# Shaping a minibinder for bacterial glutaredoxin arsenate reductase

The binder covers a surface of glutaredoxin arsenate reductase where loops run beside two helices. The loops offer backbone groups for hydrogen bonding, while the helices present both nonpolar and charged side chains.

Target sequence: MTTTIKNILFICTGNSCRSIMAEAILARLGGGRYCAYSAGSHPAGVVNPNTLELLAAKGHDIAGFSSKSWDGFTNPGAVEMDLIITVCDNAAGEACPIWLGHPENAHWPFPDPAVFRGSADEIRAHYAQIYERIDARIQKFLDDVEDIEDAG

Starting binder, 90 residues: GNHPPETKEEFIDRIHYLMSLSYNPKRKKEIAKNYDKSFKKDLEEYKQNTRNWLEETKKEELKKLGISVEEAVEELAKLFEKLVKDLKNQ

Modelled complex:
């Protein structure tokens, strides 16, 4: 019985914080059953260095992340996604492109850490808090999928 | 643990690594491709972004190291320019 690897695309506006965190976390937790991707509707063109610093401190390999347009996932020949997950706290009204392959869609809102202001320590703690929330949500998703498969 | 304090040089190298990864490879290649045309503008953008981040998140570390934000920005700008020139020559 061949297990099909599922492709999951995380979307936020800038593709610089939340969607990068989600990509990193799923790549770690997905156990070879998932391929994680990220993109932005209005990409910043840079991954936020607070995000990279946090991910490195959490032990992620940080060399491969980039802030990029979701357009690269709609072109002919692009990898087809099985699930699109928007992670912005304001995603319900955004116009989405027509995705190849008619993927499932989900919305997991998280606050934008880049708008938070405070001391250096408070900023680092806020990024870590958002990371932990995304981590917990991805773990719940993986647990829920496993429960459905076992019941089936 | 018992790790010695980070030196000025180690701090600059670490920040350079993070900033170099924050720019995606396509953007770095485009900056290198347009070096003769627009590098002064691209470098100023890099310096301003780096200055803002260091002021917001690294001010106490810089004070402990005895360097100003502007000194750090100038060192990082030199490393960024070398990175871009190396890409231009590939």
């Amino acid at each position: 019985m061949t297990t099909t690897i599922k492709n999951i695309l995380f979307i936020c506006t800038g593709n610089s914080c939340r969607s990068i965190m989600a990509e990193a976390i799923l790549a770690r937790l997905g156990g070879g059953r998932y391929c994680a991707y990220s993109a932005g509707s209005h990409p910043a063109g840079v991954v936020n260095p607070n995000t990279l610093e946090l991910l490195a401190a959490k032990g992620h390999d940080i060399a491969g992340f980039s802030s990029k347009s979701w357009d690269g996932f709609t072109n002919p020949g692009a990898v087809e996604m099985d699930l699109i997950i928007t992670v912005c706290d304001n995603a319900a009204g955004e116009a989405c492109p027509i995705w190849l392959g008619h993927p499932e869609n989900a919305h997991w809102p998280f606050p934008d850490p880049a708008v938070f202001r405070g001391s250096a320590d408070e900023i680092r703690a806020h990024y870590a808090q958002i990371y932990e929330r995304i981590d917990a949500r991805i773990q719940k998703f993986l647990d829920d999928v496993e429960d459905i498969e076992d019941a089936g | 643990g018992n790790h010695p304090p980070e030196t000025k040089e180690e701090f600059i190298d670490r920040i350079h690594y993070l900033m170099s990864l924050s720019y995606n490879p396509k953007r770095k290649k485009e900056i290198a491709k347009n070096y003769d045309k627009s590098f002064k503008k691209d470098l100023e953008e890099y310096k301003q972004n780096t200055r803002n981040w260091l002021e917001e998140t690294k001010k106490e570390e810089l004070k402990k190291l005895g360097i100003s934000v502007e000194e750090a920005v100038e060192e990082l700008a030199k490393l960024f320019e070398k990175l871009v020139k190396d890409l231009k020559n590939q």

The structures and binding effects here are a prediction model's presumably sensible estimates, not measurements.

At the start, the binder's first helix lies against target Val47, Pro49, Leu52, Glu53, Ile62 and Ala63. The following loop reaches target Val46 and Ser67, and the second helix spans from target Pro49 to Arg124. Each round mutates the baseline, the best binder so far.

## Round 1

What do Ser22Ala and Thr57Asn do together? Binder Ser22, in the first helix, shares a backbone hydrogen bond with target Val47. Thr57, in the second, touches target Ile123 and makes a backbone hydrogen bond to Arg124.

Predicted affinity rises, and both mutations enter the baseline. Ala22 keeps the backbone bond, while Asn57 only grazes the target. Binder Leu18, Asn24 and Trp53 gain contacts, and Glu56 loses its salt bridge to target Arg117. Neither mutation can be credited alone.

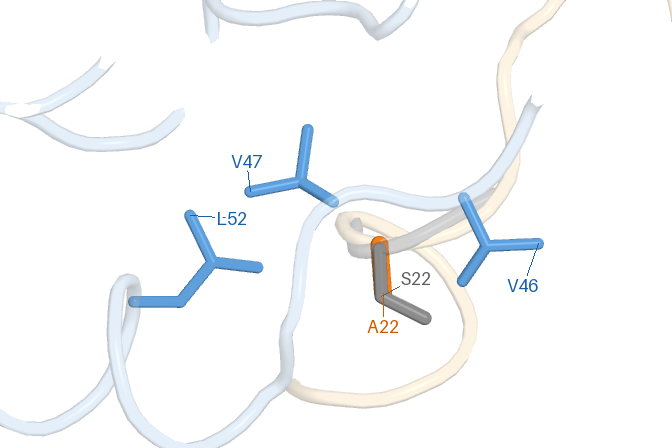
Ser22Ala near target Val46, Val47 and Leu52, with the old side chain gray, the new one orange and target residues blue. Dashes in these pictures mark polar contacts in a single prediction; the text goes by what most predictions agree on, which may be fewer bonds.

## Round 2

How does Asn24Thr with Glu56Lys fare? The binder's loop residue Asn24 hydrogen-bonds to the backbone of target Gly45 and Ser67. Glu56, in its second helix, rests against target Ile123.

The pair ranks far worse. Thr24 touches target Gly45, Ser66 and Ser67 without those bonds, and Lys56 brings positive charge near target Arg117. Lost bonds, repulsion or both could be responsible.

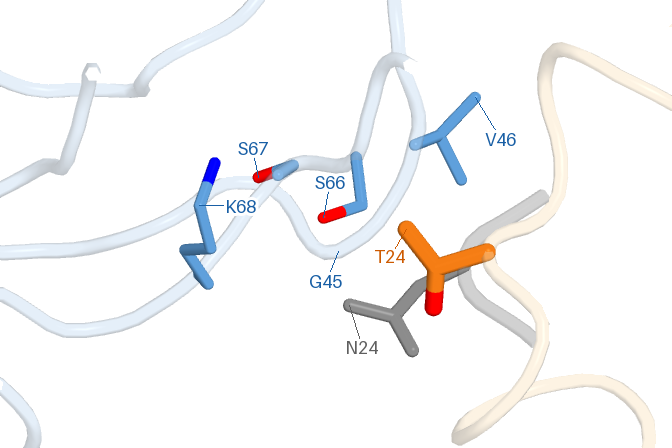
Asn24Thr beside target Gly45, Ser66 and Ser67.

## Round 3

What follows from Ala22Leu, where the binder's alanine bonds to the backbone of target Val47?

The variant is far less likely to bind, by the model, which finds no reliable placement for it. Leucine probably needs more room than the closely paired backbones allow.

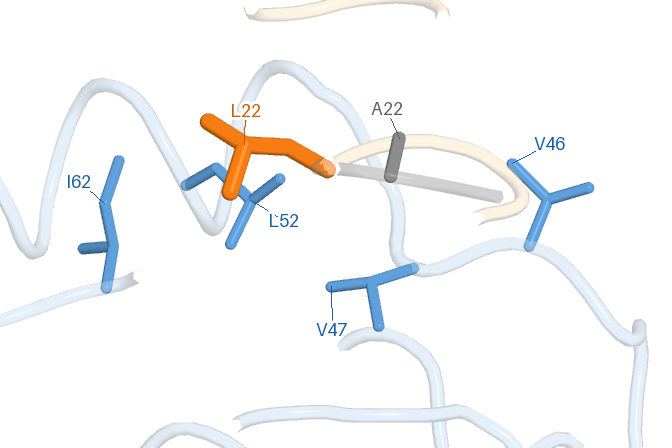
Ala22Leu overlaid on the baseline pose, near target Val47, Leu52 and Ile62.

## Round 4

How does Ala22Val affect that same backbone link to target Val47?

The predicted loss is large, and no dependable complex emerges. Valine is smaller than leucine, but it branches right beside the backbone and may still crowd the site.

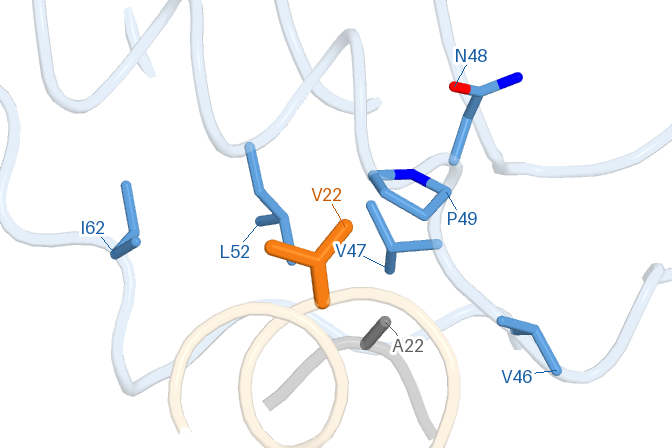
Ala22Val overlaid on the baseline pose, near target Val47, Pro49 and Leu52.

## Round 5

What about Ala22Phe with Trp53Tyr? Binder Ala22 pairs with target Val47, while Trp53, in the second helix, lies against target Pro49 and Glu53 and hydrogen-bonds to Asn50.

Predicted affinity falls sharply, and the binder's placement is uncertain. Bulk at position 22 is a plausible cause, though the tyrosine's effect cannot be separated.

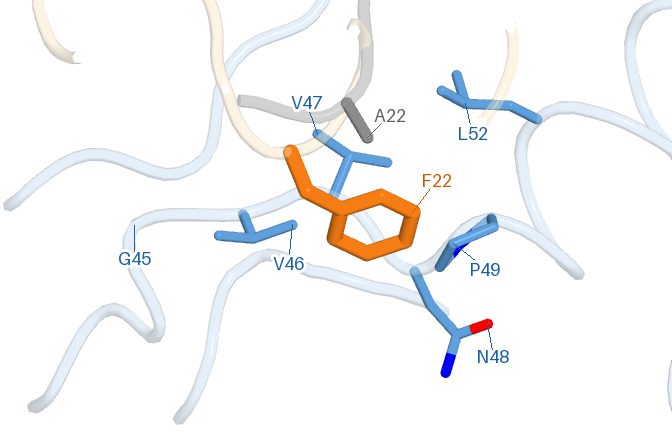
Ala22Phe overlaid on the baseline pose, near target Val47, Pro49 and Leu52.

## Round 6

What does Trp53Phe do where the binder's tryptophan meets target Pro49, Asn50 and Glu53?

It brings a predicted gain and joins the baseline. Phe53 touches the same residues without the hydrogen bond. Binder Asn57 now bonds to target Asn50, and Asn24 contacts target Ser66. A compact aromatic ring seems to fit this patch better.

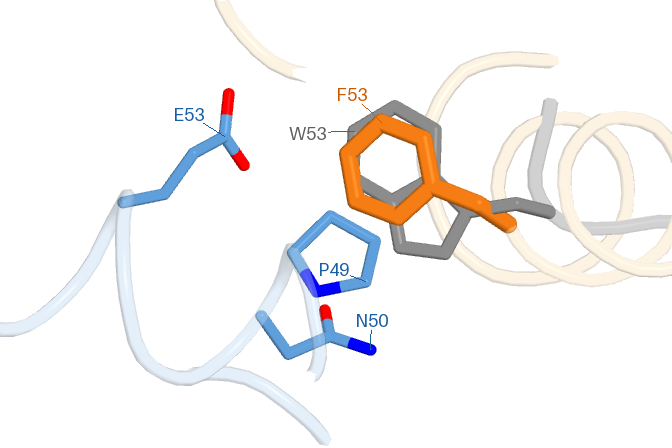
Trp53Phe beside target Pro49, Asn50 and Glu53.

## Round 7

What is the effect of Asp86Lys? Asp86, in the binder's third helix, has no lasting contact with the target.

The variant ranks worse. Lys86 also stays clear of the target, yet binder Asn24 loses its bonds to target Gly45 and Ser67, and binder Arg27 its bond to target Ala44. The contacts do not explain this distant effect.

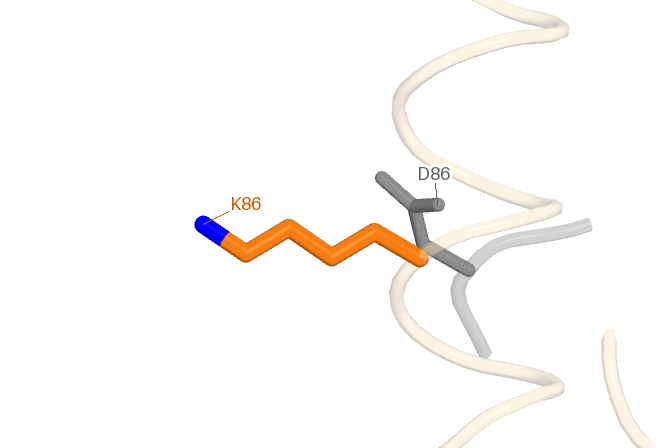
Asp86Lys, with no target residue close enough to draw.

## Round 8

With Phe53 in the binder, how does Ala22Leu fare at the backbone bond to target Val47?

Predicted affinity again drops steeply, with no trustworthy binding arrangement. The smaller ring at position 53 apparently frees no room for leucine.

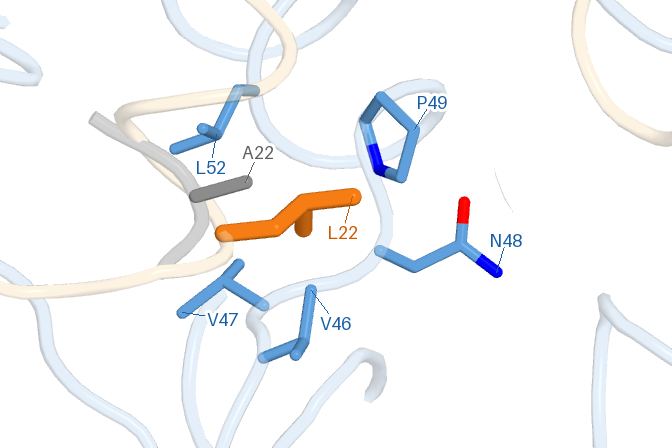
Ala22Leu overlaid on the baseline pose, near target Val47, Asn48 and Pro49.

## Round 9

What comes of Asn24His? Binder Asn24 touches target Ser66 and bonds to the backbone of Gly45 and Ser67.

A large predicted loss follows. His24 keeps only the Ser66 contact, although binder Arg27 gains a bond to target Gly45. Asparagine's small amide probably seats the loop in a way that neither histidine nor threonine reproduces.

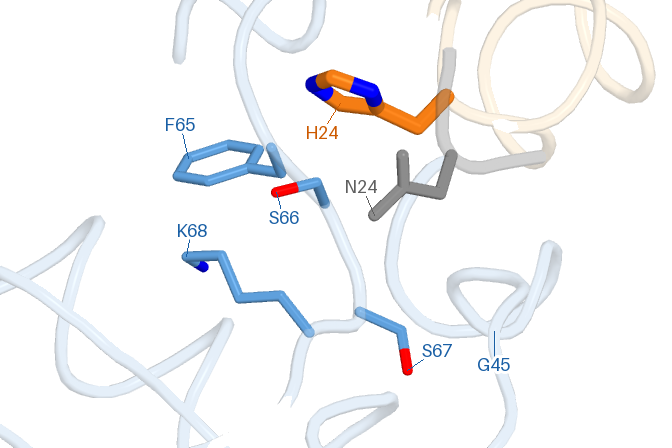
Asn24His beside target Gly45, Ser66 and Ser67.

## Round 10

How does Glu56Leu perform where the binder's glutamate leans on target Ile123?

It ranks far worse. Leu56 touches target Asn50, Ala120 and Ile123 and makes a backbone hydrogen bond to Arg124, but binder Leu18 loses target Pro49 and Glu53. Closer contact at the second helix may come at the expense of the first.

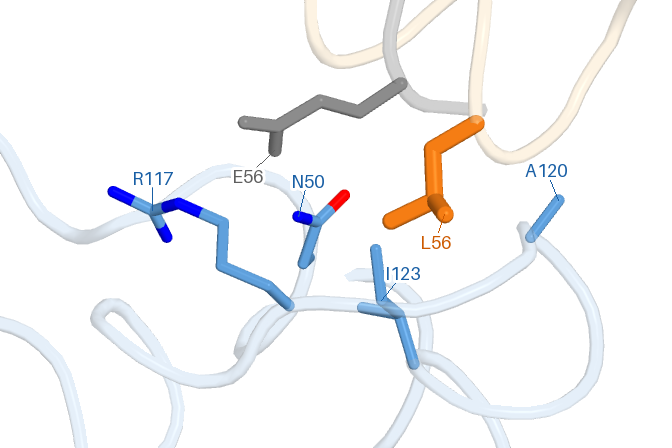
Glu56Leu among target Asn50, Arg117, Ala120 and Ile123.

## Round 11

What does Ala22Val do in the Phe53 baseline, whose alanine still pairs with target Val47?

By the model, binding becomes far less likely. The binder adopts a different pose, with Val22 against target Ile148 and Glu149. This suggests that valine does not fit the original site.

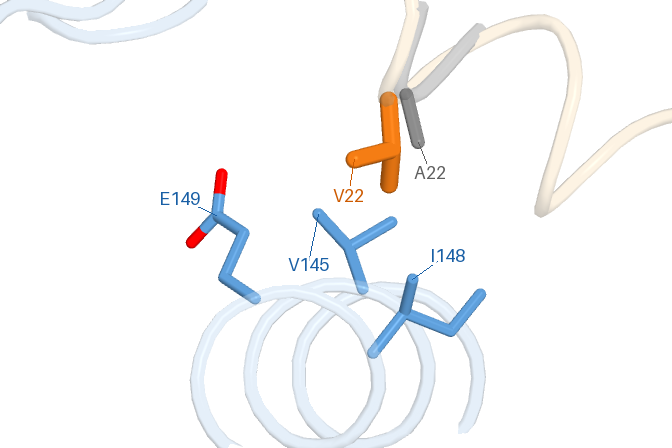
Ala22Val with the binders superimposed, near target Val145, Ile148 and Glu149.

## Round 12

What happens with Asn57Thr, which restores the starting residue? Binder Asn57 currently hydrogen-bonds to target Asn50.

Predicted affinity rises greatly, and Thr57 enters the baseline. It nestles against target Ala120 and Ile123 and makes a backbone hydrogen bond to Arg124, while binder Glu56 takes over the bond to Asn50. Threonine's methyl group probably suits this nonpolar patch. That hints that Ala22 drove the gain in round 1, though position 53 differs between the comparisons.

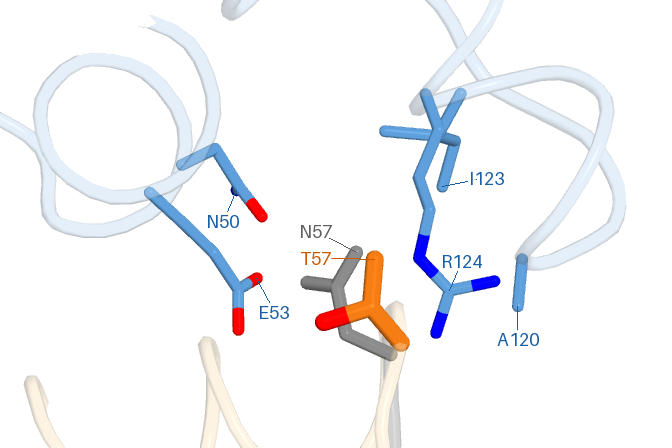
Asn57Thr among target Asn50, Ala120, Ile123 and Arg124.

## Round 13

How does Ala22Gly fare, removing the binder's methyl group beside target Val47?

The result is a predicted loss. Gly22 keeps the backbone bond, but binder Arg27, Glu56 and Thr57 lose their links to target Ala44, Asn50 and Ala120, respectively. Glycine may loosen the helix or leave a small space unfilled.

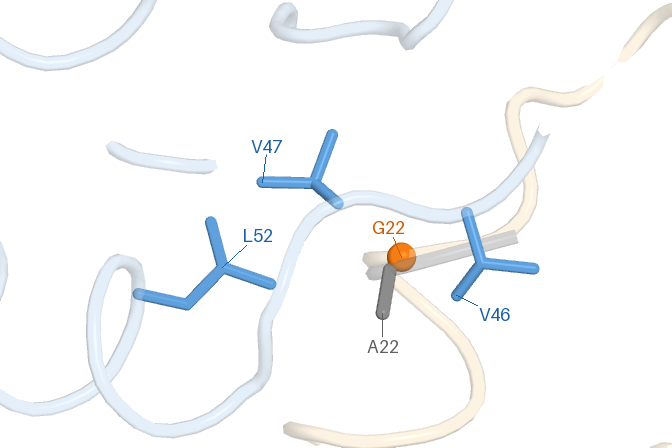
Ala22Gly beside target Val46, Val47 and Leu52.

## Round 14

What do Leu18Ile and Glu56Met do together? Leu18, in the binder's first helix, contacts target Pro49, Leu52 and Glu53. Binder Glu56 touches target Ile123 and bonds to Asn50.

Predicted affinity falls. Ile18 no longer reaches Leu52, and Met56 keeps only Ile123. Binder Asn24 loses its bond to target Gly45, while Arg27 shifts its bond from target Ala44 to Gly45. Altered branching or the missing carboxylate could each contribute.

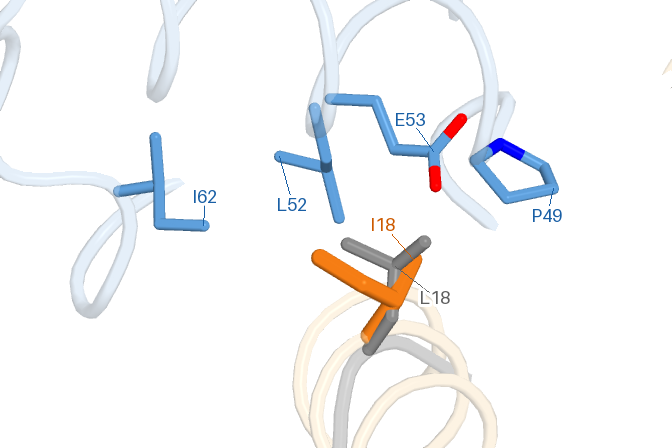
Leu18Ile beside target Pro49, Leu52, Glu53 and Ile62.

## Round 15

What about Phe53Lys, where the binder's ring sits against target Pro49 and Asn50?

The variant ranks far worse, and the model cannot place it reliably. A flexible, charged chain presumably cannot replace the flat face that phenylalanine or tryptophan offers the proline.

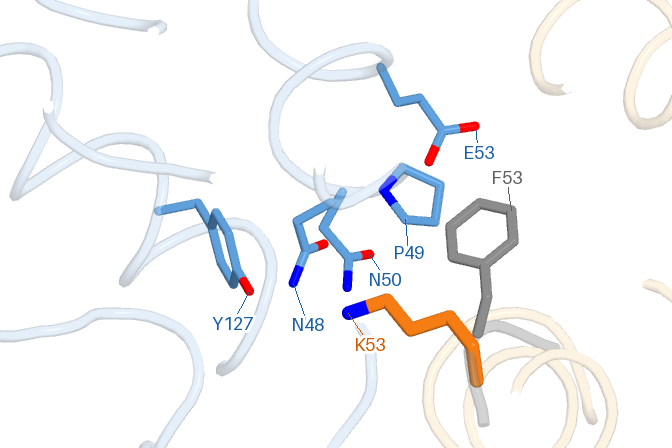
Phe53Lys overlaid on the baseline pose, near target Pro49, Asn50 and Glu53.

## Round 16

How does Ala22Val with Asn24Tyr perform? Binder Ala22 bonds to target Val47, and Asn24 engages target Gly45, Ser66 and Ser67.

The predicted loss is large. In a changed pose, Val22 meets target Val145 and Ile148, and Tyr24 finds no steady partner. Valine alone is disruptive in earlier rounds, so the tyrosine's share is unclear.

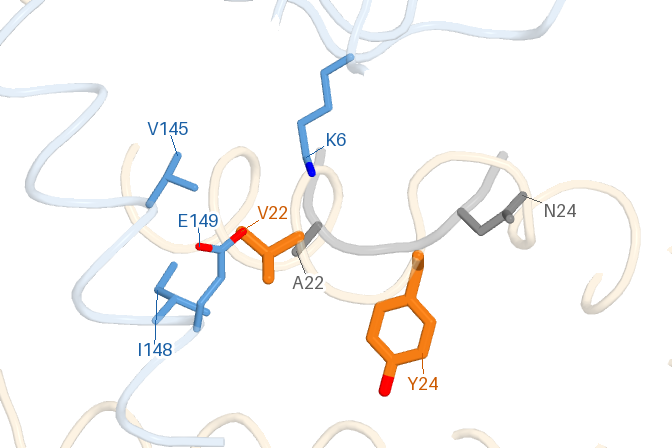
Ala22Val and Asn24Tyr with the binders superimposed, near target Lys6, Val145, Ile148 and Glu149.

## Round 17

What results from Ala22Leu with Asn24Pro? The binder's existing residues bond to the backbone of target Val47, Gly45 and Ser67.

The model finds binding far less likely and settles on no convincing complex. Leucine probably crowds the site, and proline lacks asparagine's hydrogen-bond donors, but their effects are not separated here.

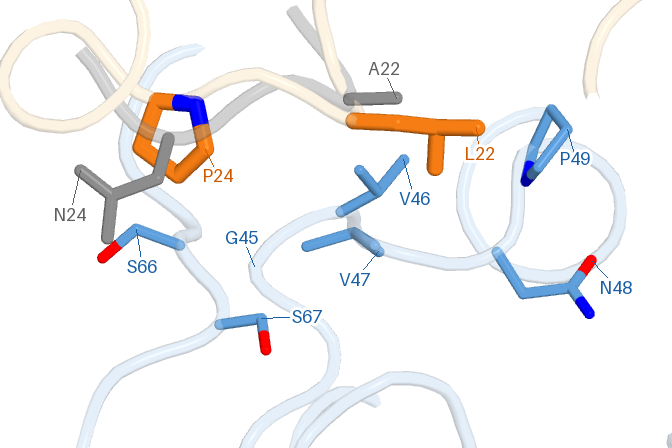
Ala22Leu and Asn24Pro overlaid on the baseline pose, near target Gly45, Val47 and Ser67.

## What this target wants from a binder

The best design comes from round 12. It differs from the start by Ser22Ala and Trp53Phe and is a far better predicted binder, with a confidently modelled interface.

Final sequence: GNHPPETKEEFIDRIHYLMSLAYNPKRKKEIAKNYDKSFKKDLEEYKQNTRNFLEETKKEELKKLGISVEEAVEELAKLFEKLVKDLKNQ

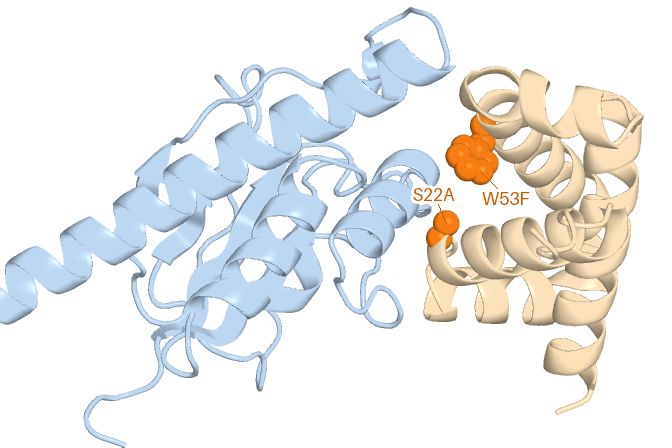
The final complex, with the target pale blue, the binder pale orange and the Ser22Ala and Trp53Phe side chains as orange spheres.

Along the target's loops, the predictions favor alanine at binder position 22, close against target Val47, and asparagine at 24, bonded to the backbone of target Gly45 and Ser67. Along its helices, they favor phenylalanine at 53 over target Pro49, threonine at 57 against target Ala120 and Ile123, and glutamate at 56 beside target Asn50.

Binder Leu18, Met19, Leu21 and Tyr23 add nonpolar contact, Arg27 bonds to target Ala44, and binder Arg14 and Lys58 form salt bridges with target Glu53. None of these binder residues is varied alone, so their preferences remain open.

The predictions argue against glycine and especially bulky side chains at 22, histidine at 24, lysine at 53 or 86, leucine at 56 and asparagine at 57. Overall, they favor a close backbone fit to the target's loops, supported by compact nonpolar contacts on its helices.